# Shaping a minibinder against a DUF1330 protein

The starting design is a helical minibinder of 66 residues, modelled against a DUF1330 domain-containing protein from Acidimicrobiales.

Target sequence: MTNSNGSGPDLHVEPTRAQIERLLGAGTEGPVTMLNLLRYKDLADYSKCPELAPEATISGREAYESYSLGVLPILAELGAEVLLFGPCHPTLIGPETEAWDDIALIRYPGVDSFISMTTSEDYLAIGGHRNAALADSRLVPTGAVAP

Starting design: MKKRMSRKEYKAALKLYAKFREELKASGGDSETVERLLEEFISQVPARFRPEFLKLAEFLKRRYLQ

Computed backbone of the complex, before any changes:
Amino acid sequence: MTNSNGSGPDLHVEPTRAQIERLLGAGTEGPVTMLNLLRYKDLADYSKCPELAPEATISGREAYESYSLGVLPILAELGAEVLLFGPCHPTLIGPETEAWDDIALIRYPGVDSFISMTTSEDYLAIGGHRNAALADSRLVPTGAVAP
Amino acid sequence: MKKRMSRKEYKAALKLYAKFREELKASGGDSETVERLLEEFISQVPARFRPEFLKLAEFLKRRYLQ
Repeated sequence: MTNSNGSGPDLHVEPTRAQIERLLGAGTEGPVTMLNLLRYKDLADYSKCPELAPEATISGREAYESYSLGVLPILAELGAEVLLFGPCHPTLIGPETEAWDDIALIRYPGVDSFISMTTSEDYLAIGGHRNAALADSRLVPTGAVAP
Repeated sequence: MKKRMSRKEYKAALKLYAKFREELKASGGDSETVERLLEEFISQVPARFRPEFLKLAEFLKRRYLQ
């Protein structure tokens, strides 16, 4: 999937269908740790989900906190664990323009639990806050040692 | 066992968090004030969500103490 306007740098907030199919097709069993690299918008953009917009304009980081309040109980119910959530320091090796605000490492019991969460009614009710929050992101599945 | 928040509970949590966030910004990073504000926030969260919100509270504490 190309970026939304085709003329600027590629920005990635949601997976493409091909990326989801590749994840499912790998047949990975057992726990998966999802690496999140997050870059926030200065101001959250609720244009794609206006029903979630707060009365006052908030920052992208603040919108991500709203998402976090909603998703943490969902993660706990499915047995996922937040292994790390914290600020990123400047990128040491990479393109000069690369900057990430926060990193999160979340271990899911399996790929199927991650997919089930992201397609669930409870998650879809609050997932728009994440979209409103992020200017760019990476979500990388990694191998994990069993808990 | 269900740990999900209802829409009503979530809206209440967002309002509570928004007030708490503004108070943290106004605290100037004073550690005693930040700790008190976090305790007040957590005490108002429904008990069944408290373990999850304690994790978030620790992250928020570090952000506002810097």

The binder lays helices 1 and 3 across a mostly helical site. Its Tyr10, Tyr17, Phe53 and Leu56 gather around target Leu69, while Phe59 reaches Phe85 on a target strand. Farther out, binder Arg4, Arg21, Lys25 and Arg63 form salt bridges with acidic target residues.

All structures and outcomes here come from computer prediction, with no laboratory measurement behind them. Each round makes substitutions in the binder and compares the result with the working design, the best one so far.

## Round 1: R21W and E52Q

Arg21, on helix 1, forms a salt bridge with target Glu62. Glu52, on helix 3, rests against target Leu72, Pro73 and Ala76. Replacing them with tryptophan and glutamine is predicted to diminish binding sharply.

The variant cannot be placed reliably on the target. Losing a positive charge beside Glu62 is a plausible cause, though either substitution could be responsible.

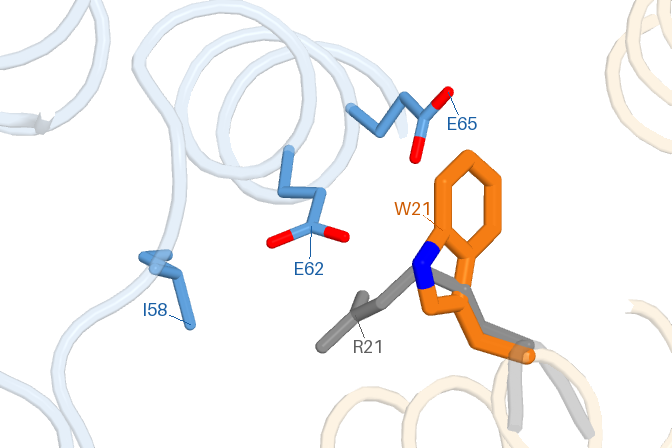
R21W near target Ile58, Glu62 and Glu65, overlaid on the earlier design's pose, with the old side chain gray, the new one orange and target residues blue. Dashes in these pictures mark polar contacts in a single prediction; some don't hold up in repeat predictions, and the text doesn't count them.

## Round 2: Y17L

Tyr17, on helix 1, lies against target Glu65 and Leu69. A leucine here is predicted to boost binding greatly, and Y17L enters the working design.

Leu17 keeps both partners. Binder Ala13 and Leu14 now also reach Leu69, and Leu60 meets Glu65. The smaller side chain probably lets the helices settle more snugly around Leu69.

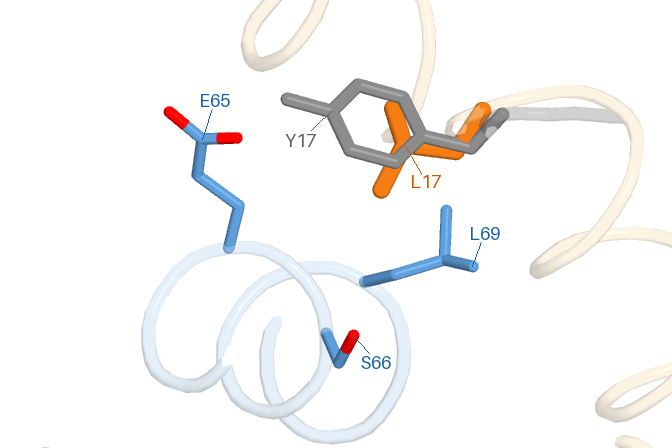
Y17L with target Glu65, Ser66 and Leu69.

## Round 3: F59W

Phe59, on helix 3, touches target Phe85. Enlarging it to tryptophan is predicted to be very damaging.

Trp59 reaches target Leu72 and Val82 as well as Phe85, but binder Leu56 leaves Ser68 and Arg63 loses its salt bridge to Asp102. In these surroundings, the larger ring may gain its contacts at its neighbours' expense.

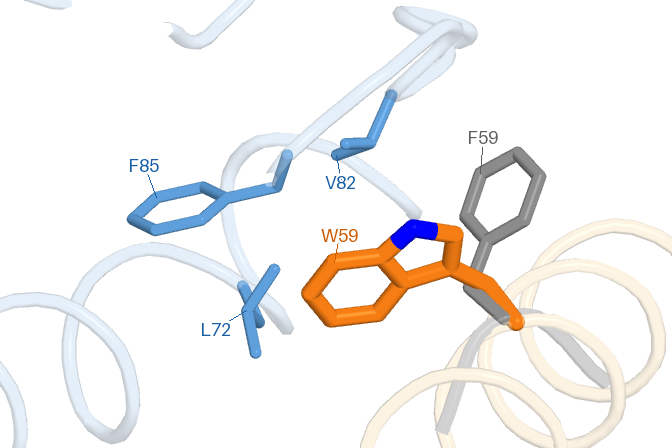
F59W with target Leu72, Val82 and Phe85, the old binder overlaid on the new pose.

## Round 4: E22K and E52D

Glu22, on helix 1, sits near the like charge of target Glu62, while Glu52 touches target Leu72 and Ala76. Together, lysine at 22 and aspartate at 52 are predicted to diminish binding substantially.

Lys22 finds no stable partner, so reversing the charge earns no salt bridge. Asp52 touches Leu72 and Pro73 but misses Ala76. Its shorter chain may suit this nonpolar patch poorly, although the substitutions cannot be judged separately.

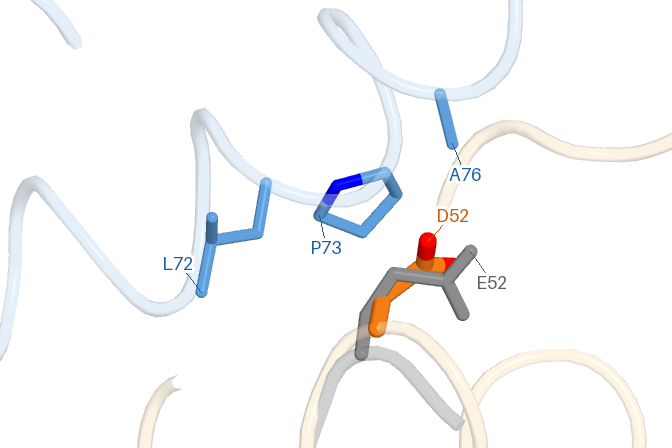
E52D with target Leu72, Pro73 and Ala76.

## Round 5: R4Y and L60Y

Arg4, in the N-terminal loop, pairs with target Asp122, and Leu60, on helix 3, leans on target Glu65. With tyrosine at both positions, the predicted effect is severely damaging.

Tyr4 touches target Ile74, Glu77 and Asp122 but cannot form the salt bridge. Tyr60 hydrogen-bonds to the backbone of Glu65, while binder Tyr64 loses its own hydrogen bond to that residue. The new rings may be too bulky to fit comfortably.

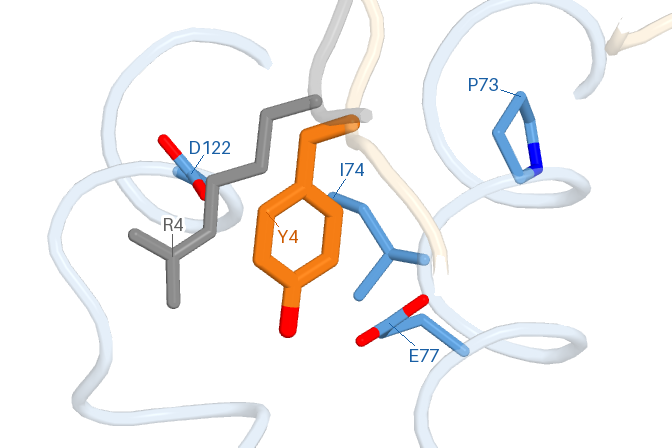
R4Y with target Pro73, Ile74, Glu77 and Asp122.

## Round 6: F49E

Phe49, on helix 3, rests on target Pro73. Glutamate in its place is predicted to diminish binding.

Glu49 still touches Pro73, but binder Ala13 slips off Leu69. A carboxylate is probably a poorer match than an aromatic ring for proline's nonpolar surface.

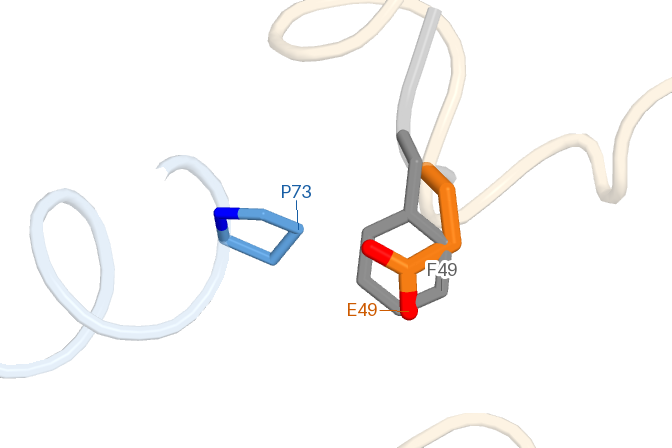
F49E with target Pro73.

## Round 7: R21K and F53L

In the working design, Arg21 bridges to both Glu62 and Glu65 of the target. Phe53, on helix 3, covers target Leu69 and Pro73. Swapping in lysine and leucine, respectively, is predicted to be damaging.

Lys21 holds only Glu65, and Leu53 only Leu69. Binder Lys25 also loses its salt bridge to Glu62. Lysine may be unable to span the acidic pair as arginine's broad head does, though its share of the loss is uncertain.

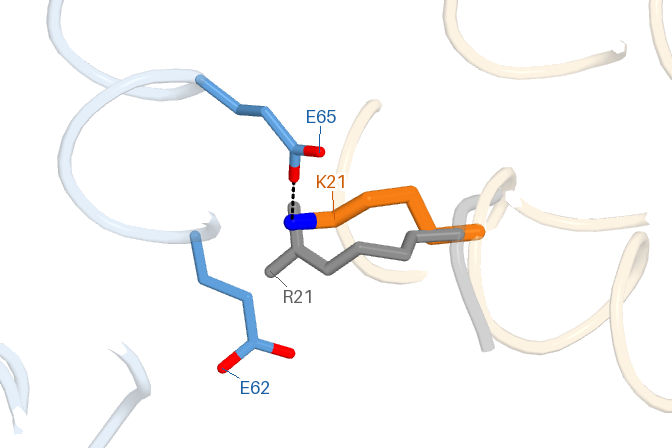
R21K with target Glu62 and Glu65.

## Round 8: Y10F and R21L

Tyr10, on helix 1, nestles among target Leu69, Gly70, Ile126 and His129, hydrogen-bonding to His129 and the backbone of Ser66. Arg21 pairs with target Glu62 and Glu65. Phenylalanine at 10 with leucine at 21 is predicted to diminish binding drastically.

No dependable binding arrangement emerges. The pair removes both the tyrosine hydroxyl and the arginine charge, and either loss could unsettle helix 1.

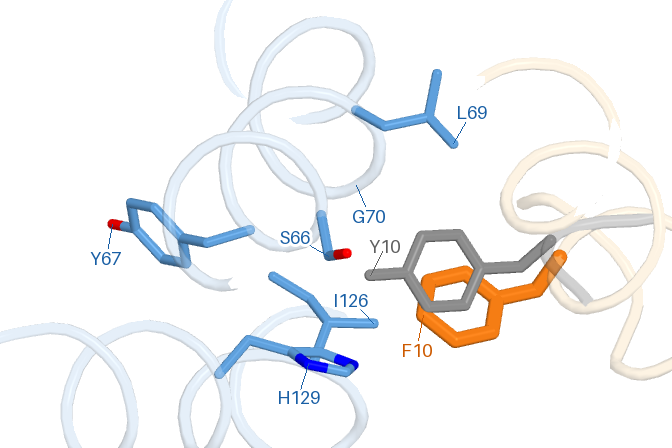
Y10F overlaid on the earlier design's pose, with target Ser66, Tyr67, Leu69, Gly70, Ile126 and His129.

## Round 9: E22A and Y64A

Glu22 lies close to target Glu62, and Tyr64, on helix 3, touches and hydrogen-bonds to target Glu65. Trimming both to alanine is predicted to be highly damaging.

Neither alanine keeps a lasting contact, and binder Lys25 parts from Glu62. Any relief from charge repulsion seems to be outweighed by the lost polar interactions.

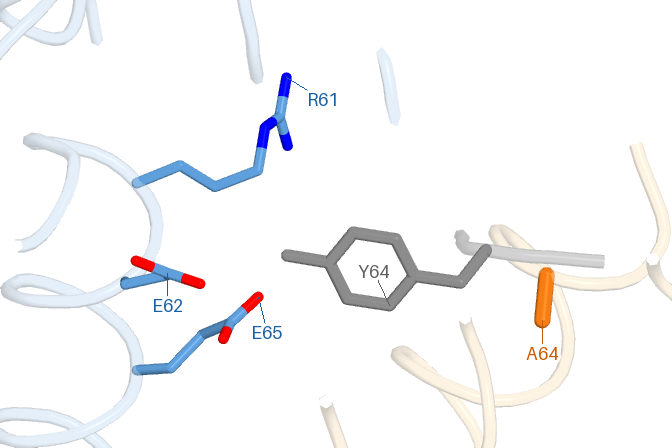
Y64A with target Arg61, Glu62 and Glu65.

## Round 10: E52S and Y64A

Here Tyr64, the partner of target Glu65, again becomes alanine, while Glu52, which touches target Leu72 and Ala76, becomes serine. The combination is predicted to diminish binding.

Ser52 meets Leu72 and Pro73 but not Ala76, Ala64 stays clear of the target, and binder Arg63 loses Asp102. Both Y64A variants fall short, which suggests that the tyrosine is useful here without proving it.

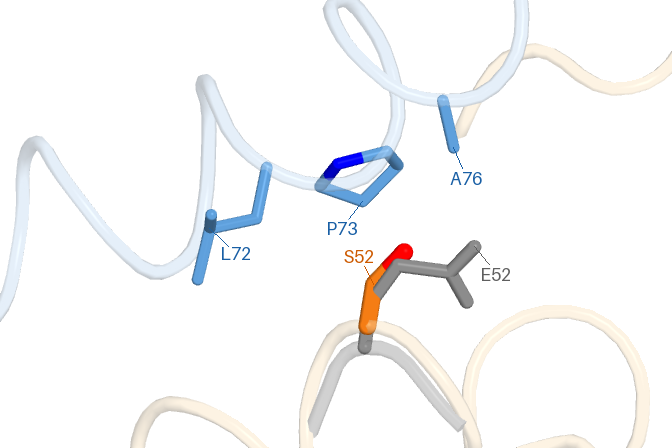
E52S with target Leu72, Pro73 and Ala76.

## Round 11: A13L

Ala13, on helix 1, sits against target Leu69. Growing it into leucine is predicted to diminish binding steeply.

The binder shifts, and Leu13 ends up without a consistent contact. Binder Tyr10 loses its hydrogen bond to the Ser66 backbone, and Arg4 lets go of Asp122. There is apparently too little room here for a larger side chain.

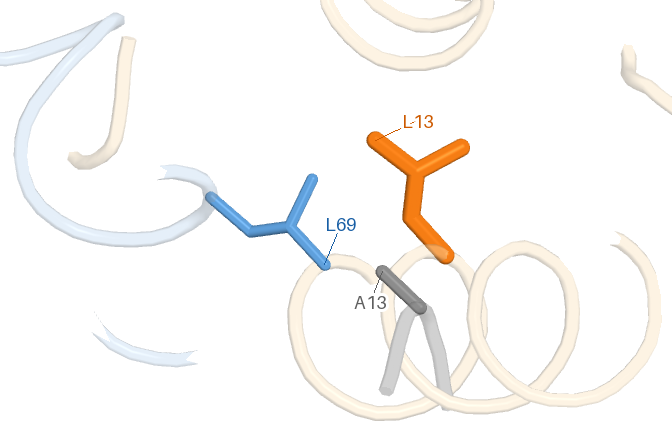
A13L with target Leu69.

## Round 12: R4V, F53V and F59W

Arg4 pairs with target Asp122, Phe53 covers target Leu69 and Pro73, and Phe59 touches target Phe85. Valines at 4 and 53 with tryptophan at 59 are predicted to be advantageous, and all three join the working design.

Val4 lies against target Ile74 and Asp122, while binder Lys2 takes over the salt bridge. Val53 keeps Leu69, which binder Met5 now reaches too. Trp59 spans Leu72, Val82 and Phe85, just as in round 3, where it fared badly alone. Its effect therefore seems to depend on context: perhaps the smaller Val53 gives helix 3 room to accommodate it, or the rearranged loop compensates.

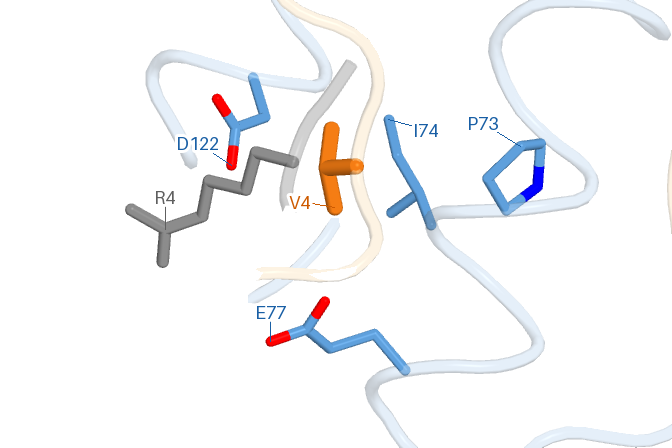
R4V with target Pro73, Ile74, Glu77 and Asp122.

## Round 13: M5K and R63L

Met5, in the loop, touches target Leu69. Arg63, on helix 3, lies beside the like-charged target Arg61 and bridges to Glu65 and Asp102. Introducing lysine at 5 and leucine at 63 is predicted to be strongly damaging.

Lys5 fails to engage, and binder Lys2 and Val4 lose their hold as well. Leu63 keeps only Arg61. The pair probably loosens both ends of the interface at once.

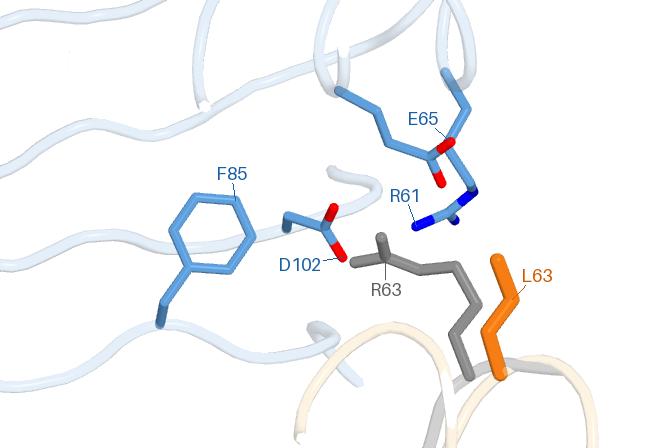
R63L with target Arg61, Glu65, Phe85 and Asp102.

## Round 14: L14R, W59E and R63K

Leu14, on helix 1, touches target Ser66 and Leu69. Trp59 covers target Leu72, Val82 and Phe85, and Arg63 pairs with target Glu65 and Asp102. Changing them to arginine, glutamate and lysine, in that order, is predicted to diminish binding markedly.

Arg14 keeps Leu69 and hydrogen-bonds to the backbone of target Leu52. Glu59 retains only Phe85, and Lys63 stays near Arg61 with neither salt bridge. Charge on a hydrophobic patch and the lost ion pairs may both contribute.

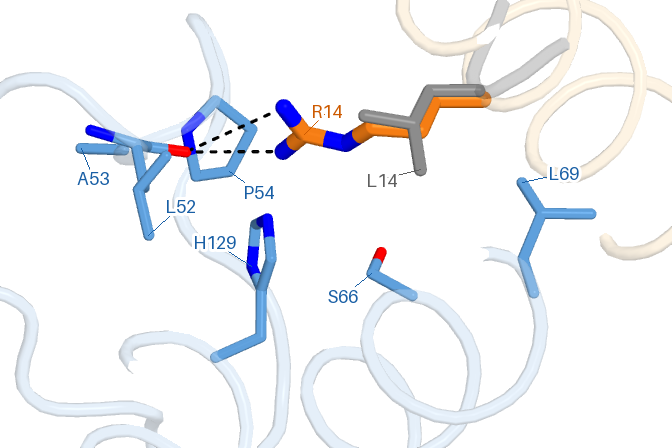
L14R with target Leu52, Ala53, Pro54, Ser66, Leu69 and His129.

## Round 15: K3L and L60M

Lys3, in the loop, only grazes target Pro73 and Glu77, while Leu60 rests on target Glu65. Leucine at 3 and methionine at 60 are predicted to boost binding, so the working design takes both.

Leu3 settles against Ala76 and Glu77, and its backbone hydrogen-bonds to Glu77. Met60 keeps Glu65. Binder Leu56 gains Glu65 and Ser68, although Phe49 leaves Pro73. A better anchored loop and methionine's flexibility could each help.

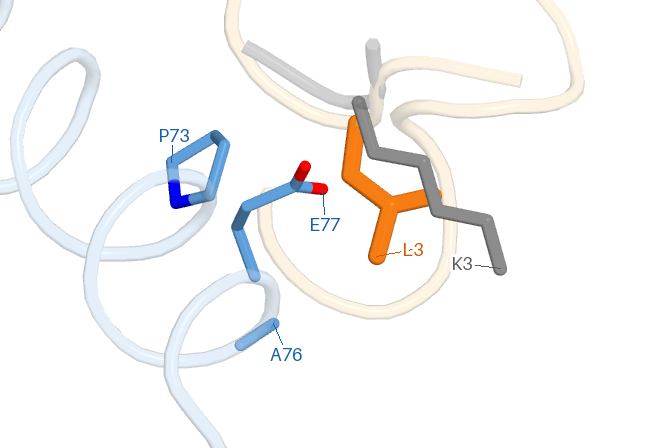
K3L with target Pro73, Ala76 and Glu77.

## Round 16: R21Y

Arg21 now lies along target Glu62, hydrogen-bonds to its backbone and forms a salt bridge with Glu65. Tyrosine here is predicted to be deeply damaging.

The prediction no longer settles on a trustworthy pose. Because this substitution comes alone, it is the clearest sign that the acidic pair prefers arginine, presumably for its charge and reach.

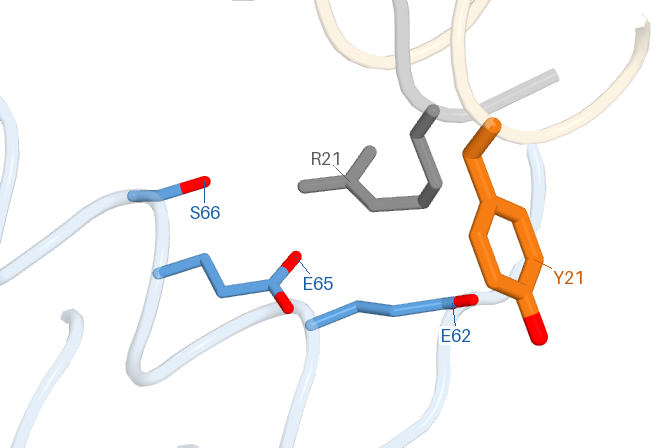
R21Y overlaid on the earlier design's pose, with target Glu62, Glu65 and Ser66.

## The final design

The best design is the one from round 15, carrying K3L, R4V, Y17L, F53V, F59W and L60M. Its interface is modelled with confidence, and it is predicted to bind far better than the start.

Final sequence: MKLVMSRKEYKAALKLLAKFREELKASGGDSETVERLLEEFISQVPARFRPEVLKLAEWMKRRYLQ

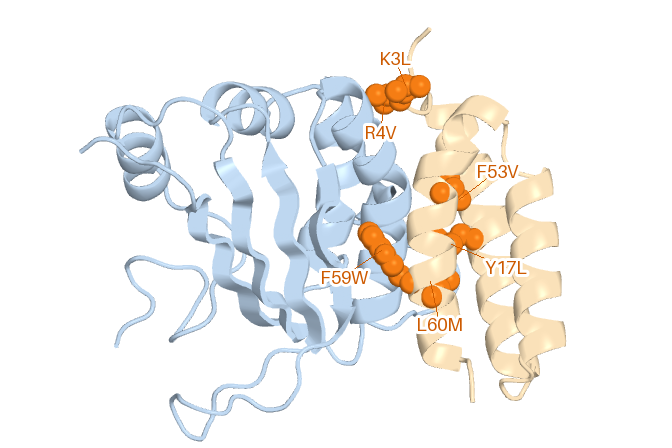
The final complex, with the target pale blue, the binder pale orange and side chains that differ from the start as orange spheres.

## What this target wants

The predictions favor a close-fitting nonpolar collar around target Leu69, built from binder Met5, Ala13, Leu14, Leu17, Val53 and Leu56. Size matters here: leucine beats tyrosine at 17, and alanine beats leucine at 13. Tyr10 adds hydrogen bonds to target Ser66 and His129, though it was never changed alone.

At the acidic edge, they favor arginine at 21 for target Glu62 and Glu65, supported by Lys25, and arginine at 63 for Asp102. Every variant replacing either arginine scores worse, even with lysine, although most carry other substitutions too.

In the loop, Leu3 and Val4 suit the surface around target Ile74, Ala76 and Glu77, while Lys2 pairs with Asp122. On helix 3, Glu52 and Met60 fit target Leu72 and Glu65, respectively. Trp59 covers Leu72, Val82 and Phe85, but is favored only in company with the valines at 4 and 53.

The predictions argue against crowding Leu69, putting charge on nonpolar surfaces such as Pro73, and giving up the arginine salt bridges to the acidic edge.